# Side-chain substitutions in a minibinder against FabA

The binder covered a patch of β-strands and adjoining loops on FabA, the 3-hydroxyacyl-[acyl-carrier-protein] dehydratase of Pseudomonadota. This surface combined hydrophobic side chains with basic and acidic ones. All structures and binding outcomes described here were predicted by computation, and none was measured in an experiment.

Target sequence: MSLLKNKFNYEELIACAKGKLAGIDFPRLPLPPMLMFDKIVNISEEGGNYNKGLAHAEYNITPDKWFFECHFENDPVMPGCLGMDGLWQLLGFCLGIMGGRGKGRALSVGNVKFSGQILPIAKKVEYLLDFKKIINRKLMLGIADGKVLCDKQIVFEAFDIRVGLFQDEKT

Starting binder, 66 residues: GKVYVKLKDITSDEFVEFLMEVNERDDISVKVRELPPTPENGGAMTFKVTITDENGDEYIYIFRLV

Modelled complex:
């Protein structure tokens, strides 16, 4: 199945979160403030270390982001878990773009490595996925490695990120 | 068709491997549904995997992810 569209602006991400991008069964992104990226700048079925494709999303950082106020009092830093969730969000969305339908479930991640902090003075976070295995037959599953960059420096790496799309019992 | 049911605890990695294996089979159909969490299972993710073979027999796995 060919990609129909490989870039998405903020309005389209919000439409996805509301079930209005590509039908009610398209995998949902979370709404703000849990939505962890502002736009998707590329999704490709080619390239990457496994020749299975790549995805790239961006997230503008401003000092007024909600997590800086509470994580931590007088010691603001973007939680690493939100970087990880941004990778899961992006992978689930990509499965939908590749034709998958259902609700996204983050199943696991193999390894994670933290190497830097995202502070209020940062300007841009990037999420990069390197697709390792995409199952798109009877089931929809994706396995990818991922990176989170802060102002072009790697701050987080994840390996064997796993997401599946599933229907409810009622369907 | 006959219906067989099995309840099994499974790790998320084992679950993914199982799904990848059944996805490769050409002699079955597969339906996977997420079941609602219950207090009795501590909110564990639970999936009903229904495999139907060429004879119409159904093999239903109720997997609880642990």
């Amino acid at each position: 199945m060919s990609l129909l569209k490989n870039k998405f602006n903020y309005e389209e991400l919000i439409a996805c979160a509301k079930g209005k991008l590509a039908g009610i069964d398209f995998p949902r992104l979370p709404l703000p403030p849990m939505l962890m990226f502002d736009k998707i700048v590329n999704i490709s079925e080619e390239g990457g270390n496994y020749n299975k494709g790549l995805a790239h999303a961006e997230y503008n950082i401003t000092p007024d982001k909600w997590f800086f106020e509470c994580h931590f009092e007088n010691d603001p830093v973007m939680p690493g878990c939100l970087g990880m969730d941004g990778l899961w969000q992006l992978l689930g969305f990509c499965l939908g773009i590749m034709g998958g339908r259902g609700k996204g479930r983050a199943l696991s991640v193999g390894n994670v490595k933290f190497s830097g902090q995202i502070l209020p003075i940062a300007k841009k976070v990037e999420y990069l996925l390197d697709f390792k295995k995409i199952i798109n037959r009877k089931l929809m599953l994706g396995i990818a490695d991922g990176k989170v960059l802060c102002d072009k420096q790697i701050v987080f790496e994840a390996f064997d990120i796993r997401v599946g799309l599933f229907q409810d019992e009622k369907t | 068709g006959k219906v067989y049911v099995k309840l099994k605890d499974i790790t998320s990695d084992e679950f993914v491997e199982f799904l990848m294996e059944v996805n490769e089979r050409d002699d079955i159909s597969v339906k996977v549904r997420e079941l609602p969490p219950t207090p009795e299972n501590g909110g564990a993710m639970t999936f009903k995997v229904t495999i139907t073979d060429e004879n119409g027999d159904e093999y239903i796995y109720i997997f609880r992810l642990v």

The binder's helix lay across target Leu107, Ile135, Leu139, Leu141 and Phe166, while its second strand paired with the target's tail at Gln167 and Glu169. Every substitution was in the binder, and every residue numbered above 100 belongs to the target. Each trial was built on and compared with the running best, initially the starting binder.

## 1. Asn23 to Met, Glu34 to Asn

This pair was expected to reduce affinity. At the helix's end, Met23 reached target Leu139 and Leu141 but could not reproduce the hydrogen bond from Asn23 to the Lys138 backbone. Asn34 kept the strand pairing and lost the salt bridge to target Arg105. Either loss may have outweighed the added packing and a new bridge from binder Glu24 to Arg137.

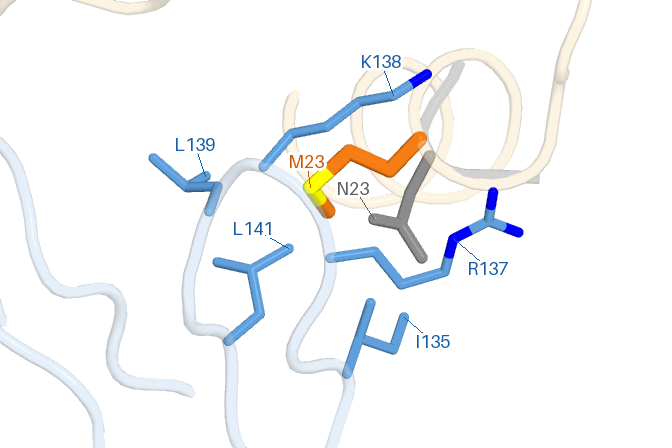
Asn23 to Met beside Ile135, Lys138, Leu139 and Leu141, with the old side chain gray, the new one orange and target residues blue. These views use one predicted model apiece and draw its polar contacts as dashes; only those that persist from model to model count as bonds in the text.

## 2. Glu24 to Gln, Arg33 to Pro, Glu34 to Lys

The calculation strongly disfavored these substitutions and could not place the binder reliably. Arg33 had lain along the target's tail, and Glu34 had bridged to Arg105, whereas Glu24 only grazed Arg137. Proline could have distorted the strand, and lysine could have repelled Arg105.

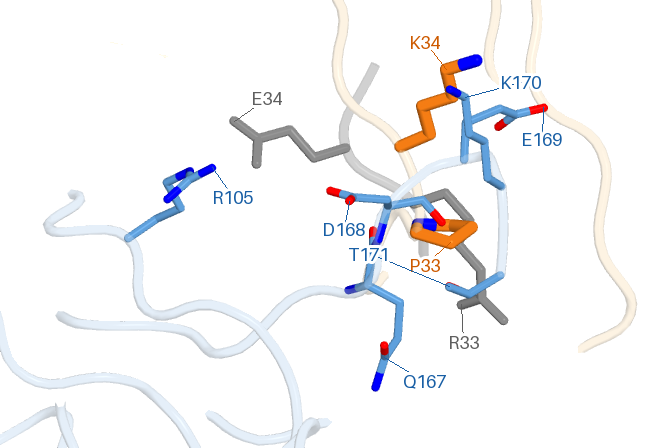
Arg33 to Pro and Glu34 to Lys, overlaid on the earlier pose, near target Arg105 and Gln167 to Thr171.

## 3. Val22 to Leu, Tyr61 to Glu

These changes were predicted to be harmless, though no improvement, and were not kept. Leu22, like the valine, only brushed target Lys138, and position 61 on the fourth strand had no lasting target contact in either form.

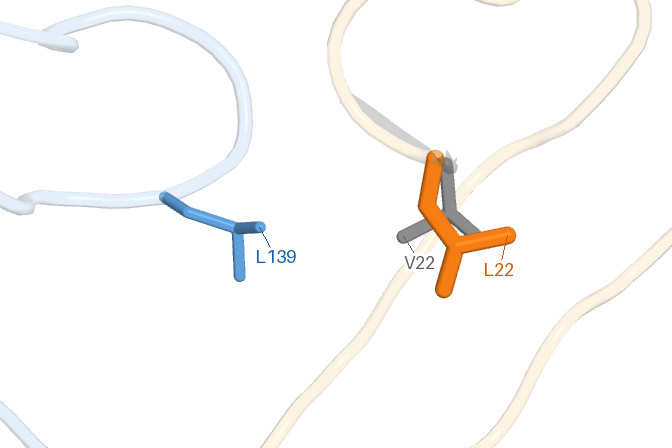
Val22 to Leu beside target Leu139.

## 4. Asp13 to Ser, Arg33 to Ser, Glu34 to Phe

The variant was expected to be a weaker binder, and its placement was uncertain. Asp13, on the helix, had hydrogen-bonded to target Ser108 and formed a salt bridge with Arg162. Neutral side chains could preserve neither that bridge nor the one from Glu34 to Arg105, and serine lacked the reach of Arg33.

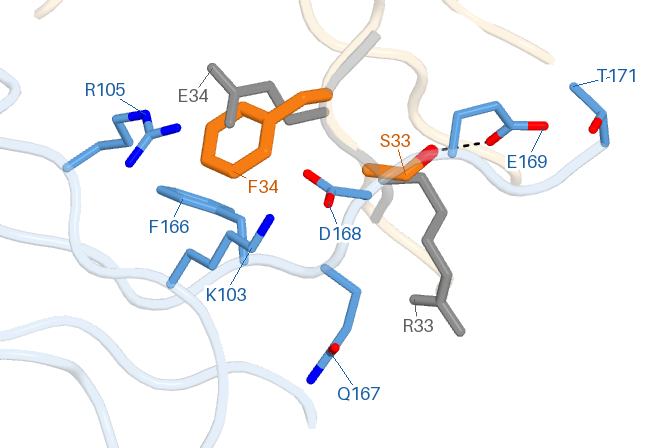
Glu34 to Phe and Arg33 to Ser near target Arg105 and Phe166 to Glu169.

## 5. Leu19 to Val, Leu65 to Val

Shortening both leucines was predicted to be harmful. Leu19 had reached from the helix to target Leu139, Leu141 and Phe166, but valine reached only Leu139. Binder Val16 picked up Leu141, and position 65 lost only a faint contact with Leu107. A poorly filled hydrophobic center was the likeliest explanation.

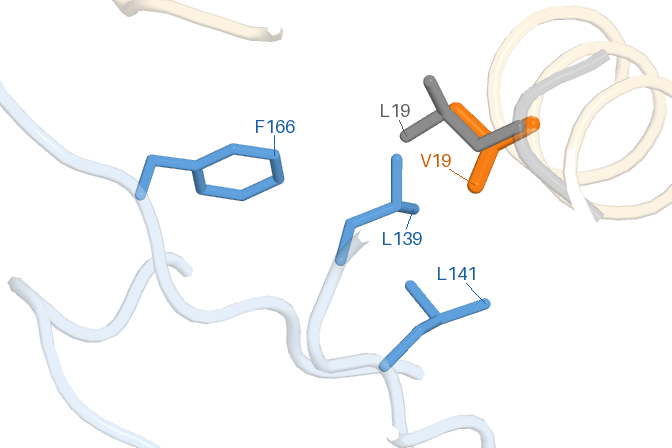
Leu19 to Val among target Leu139, Leu141 and Phe166.

## 6. Leu19 to Asp, Asp26 to Glu

A much weaker binder was expected, and no dependable complex emerged. Aspartate at 19 would have put a charge among the hydrophobic partners of the leucine, where shedding water is costly. That seemed the greater insult, although lengthening Asp26 might also have disturbed its salt bridge to target Arg137.

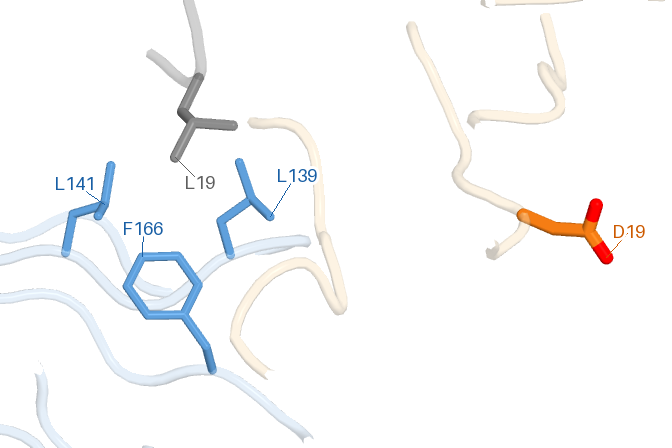
Leu19 to Asp, overlaid on the earlier pose, among target Leu139, Leu141 and Phe166.

## 7. Arg33 to His, Glu34 to Pro

The calculation disfavored this pair. His33 still engaged the target's tail but no longer reached Thr171. Pro34 rested against Phe166 while giving up both the Arg105 salt bridge and the strand pairing, consistent with proline's lack of a backbone NH. Binder Phe15 also lost contact with Phe166.

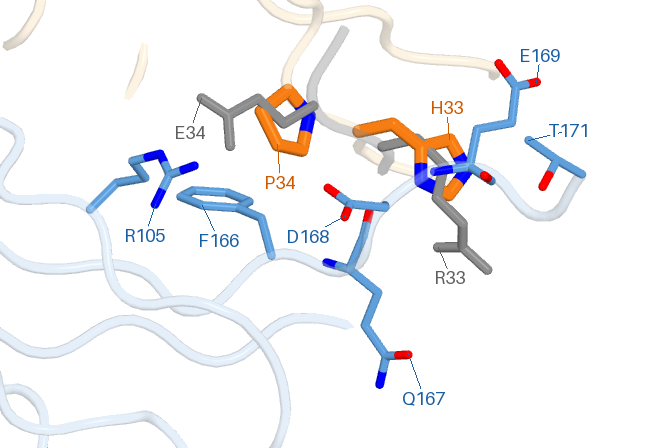
Arg33 to His and Glu34 to Pro near target Arg105 and Phe166 to Glu169.

## 8. Glu24 to Thr, Val32 to Ile, Arg33 to Lys

Predicted affinity was essentially unchanged, so the running best stayed. Thr24 remained marginal, Ile32 lay against target Leu139 and Phe166 as valine had, and Lys33 followed the tail and still hydrogen-bonded to Thr171. The conservative strand substitutions apparently did the same jobs as the originals.

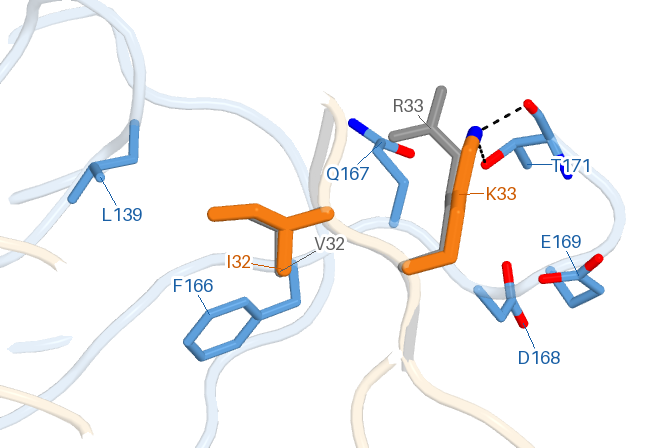
Arg33 to Lys and Val32 to Ile near target Leu139, Phe166 and the tail through Thr171.

## 9. Phe15 to Tyr, Glu34 to Gly

These substitutions were expected to reduce affinity sharply, and the binder found no trustworthy position. Phe15 had rested on target Phe166, where an added hydroxyl might have fitted poorly. Glycine removed the partner of Arg105 and may have loosened the paired strand.

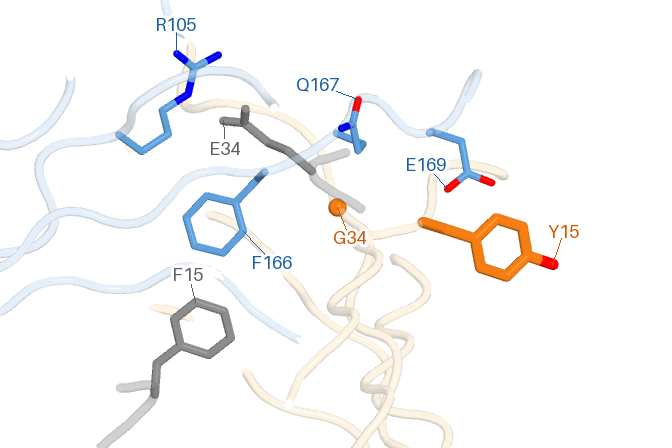
Glu34 to Gly and Phe15 to Tyr, overlaid on the earlier pose, near target Arg105 and Phe166.

## 10. Arg33 to Ala, Glu34 to Asp, Phe47 to Ser

This combination was predicted to be very harmful, leaving the bound arrangement unresolved. Alanine removed the long side chain along the tail, and serine removed the third strand's aromatic contact with target Phe166. Asp34 kept its charge with less reach toward Arg105, but its own effect could not be separated.

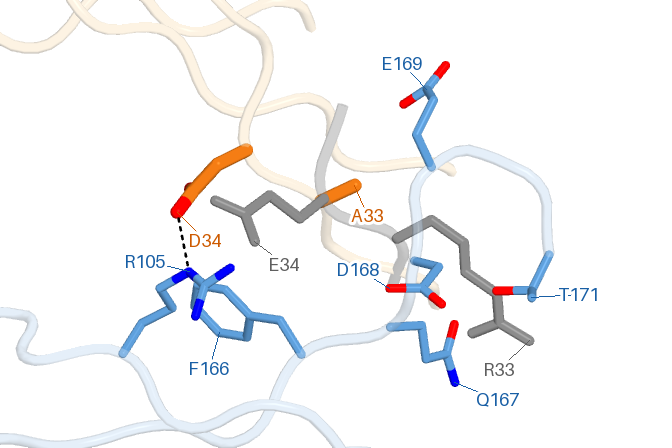
Glu34 to Asp and Arg33 to Ala near target Arg105 and Phe166 to Glu169.

## 11. Arg33 to Lys, Leu35 to Lys

The calculation was indifferent to this pair, which was not retained. Lys33 lay along target Gln167, Asp168 and Glu169, this time without hydrogen bonds to Thr171. In the following loop, Lys35 exchanged leucine's packing on Glu169 for a salt bridge. Exposed salt bridges often add little, which may explain the even result.

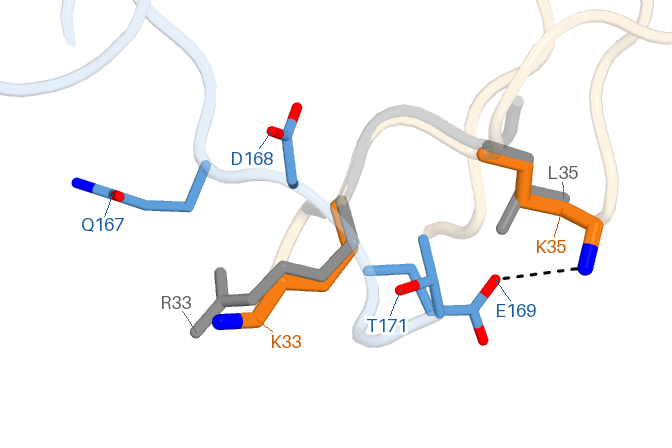
Arg33 to Lys and Leu35 to Lys beside target Gln167, Asp168, Glu169 and Thr171.

## 12. Val16 to Leu, Ile28 to Val, Glu34 to Arg

Affinity was expected to fall. Leu16 traded target Leu107 for Leu141 and Ile143, while Val28 kept the backbone hydrogen bond to Lys138. Arg34 preserved the strand pairing and bridged to Asp168, but brought positive charge close to Lys103 and Arg105. Repulsion in place of the old attraction plausibly contributed.

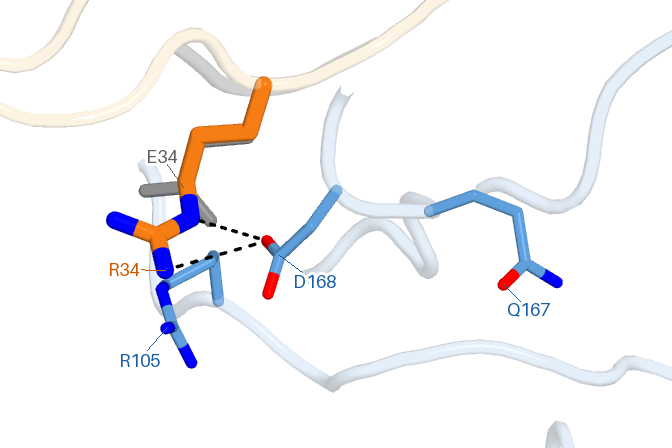
Glu34 to Arg near target Arg105, Gln167 and Asp168.

## 13. Val30 to Pro, Arg33 to Met

The variant was expected to bind more weakly. Pro30 gained contact with target Lys138 but may have strained the second strand. Met33 still lay against Asp168 and Glu169, yet lost Gln167, the hydrogen bonds and the positive charge that suited this acidic tail.

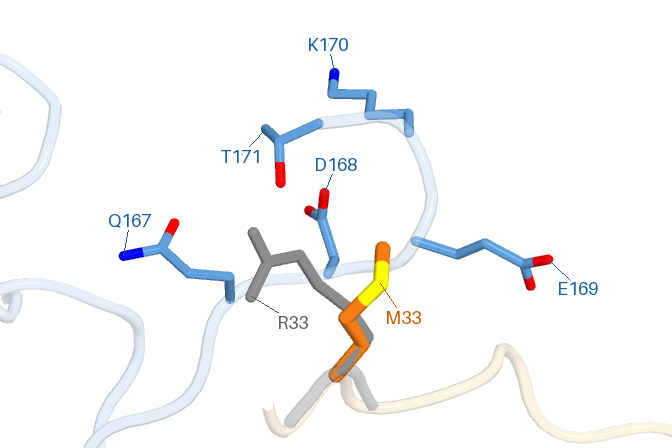
Arg33 to Met beside target Gln167 to Thr171.

## 14. Asn23 to Arg, Val30 to Leu

These changes were disfavored by the calculation. Arg23 lost the hydrogen bonds to target Arg137 and Lys138 and approached the like-charged Lys133. Leu30 leaned on Lys138, but binder Leu19 lost Phe166 and Val32 lost Leu139, suggesting that the bulkier residues had unsettled the hydrophobic center.

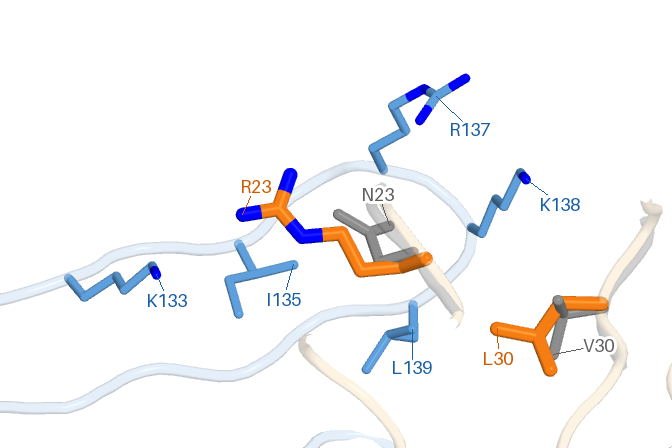
Asn23 to Arg and Val30 to Leu near target Lys133, Ile135 and Arg137 to Leu139.

## 15. Tyr4 to Phe, Met20 to Ile, Lys31 to Val

This set was expected to enhance affinity, and it became the running best. Ile20 lay against target Lys133 and Ile135 just as methionine had, and positions 4 and 31 had no persistent target contact before or after. The contacts did not explain the gain. Valine's preference for strands might have steadied the binder, but no substitution was tested alone.

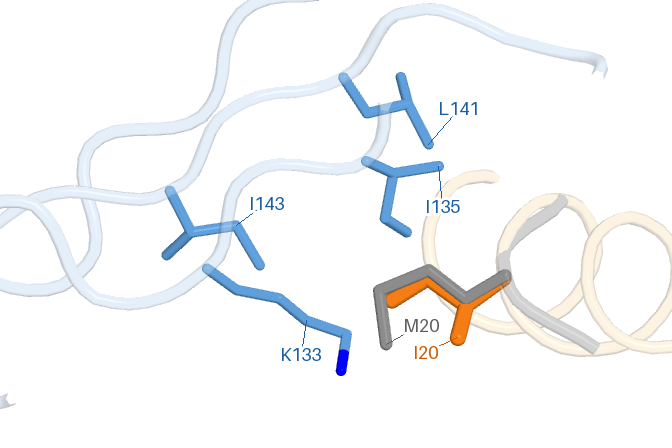
Met20 to Ile near target Lys133, Ile135, Leu141 and Ile143.

## 16. Val22 to Phe, Glu24 to Val, Arg25 to Leu

Against the new running best, these substitutions were predicted to be severely harmful, and no convincing complex formed. Positions 22 and 24 had been marginal, and Arg25 had bonded to target Lys138 through its backbone. Added hydrophobic bulk may have disturbed the turn out of the helix, though the old contacts offered no clear cause.

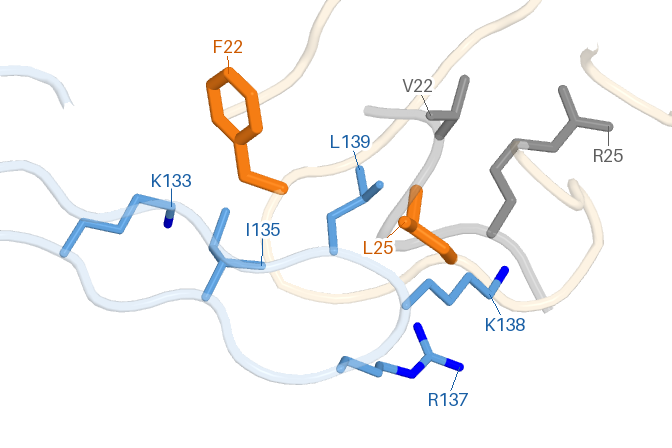
Arg25 to Leu and Val22 to Phe, overlaid on the earlier pose, near target Ile135 and Arg137 to Leu139.

## 17. Ser12 to Ala, Asn23 to Asp

The calculation favored this pair, and both substitutions were carried forward. Ala12 gave up serine's hydrogen bond to the target Leu107 backbone, though alanine generally suits a helix. Asp23 kept the hydrogen bonds to Arg137 and the backbone of Lys138 and Leu139, and both it and binder Val30 gained packing on Leu139. A negative charge plausibly suited this basic loop, but the credit remained shared.

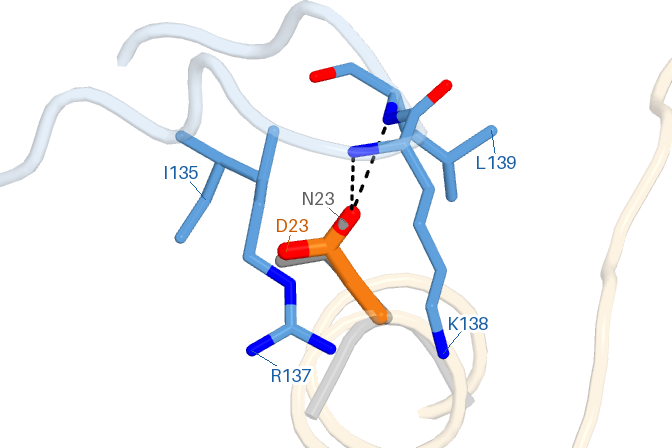
Asn23 to Asp beside target Ile135, Arg137, Lys138 and Leu139.

## 18. Asp13 to Asn, Val32 to Ser, Leu35 to Lys

A far weaker binder was expected. Asn13 hydrogen-bonded to target Ser108 and Arg162 but could not form the salt bridge. Ser32 kept Phe166 and lost Leu139, and Lys35 made no lasting contact. Since Lys35 had been tolerated in trial 11, the lost charge at 13 and reduced packing at 32 were the likelier causes.

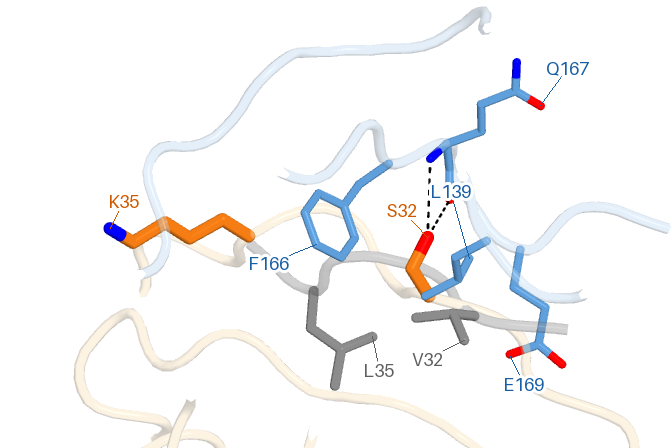
Val32 to Ser and Leu35 to Lys near target Leu139, Phe166, Gln167 and Glu169.

## What the predictions favored

The best design came from trial 17 and carried Phe4, Ala12, Ile20, Asp23 and Val31. Its interface was modelled with confidence, and it was predicted to bind far better than the starting binder.

Final binder: GKVFVKLKDITADEFVEFLIEVDERDDISVVVRELPPTPENGGAMTFKVTITDENGDEYIYIFRLV

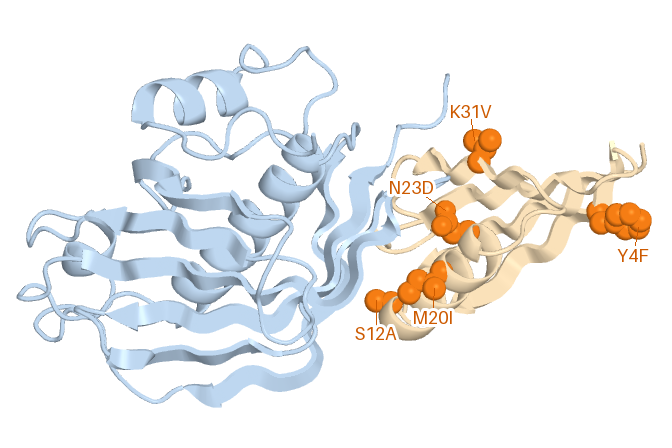
The final complex, with the target pale blue, the binder pale orange and side chains that differ from the start shown as orange spheres.

Because substitutions came in groups, the preferences at single positions were inferences. The predictions favored a hydrophobic center on target Leu139, Leu141 and Phe166, supplied by binder Phe15, Leu19, Phe47 and valine or isoleucine at 32, with Val16 and Ile20 alongside. Around it they favored acids facing basic target residues: Asp13 at Arg162, Asp26 at Arg137 and Glu34 at Arg105. Position 23 did best with a short hydrogen-bonding side chain against the target loop, and position 33 with arginine or lysine along the acidic tail.

The calculation disfavored designs with smaller or polar residues in the hydrophobic center, long side chains at 23, proline in the second strand or added hydrophobic bulk around the helix's end. Every variant that replaced Glu34 was also predicted to bind more weakly, so its salt bridge and backbone pairing were features to preserve.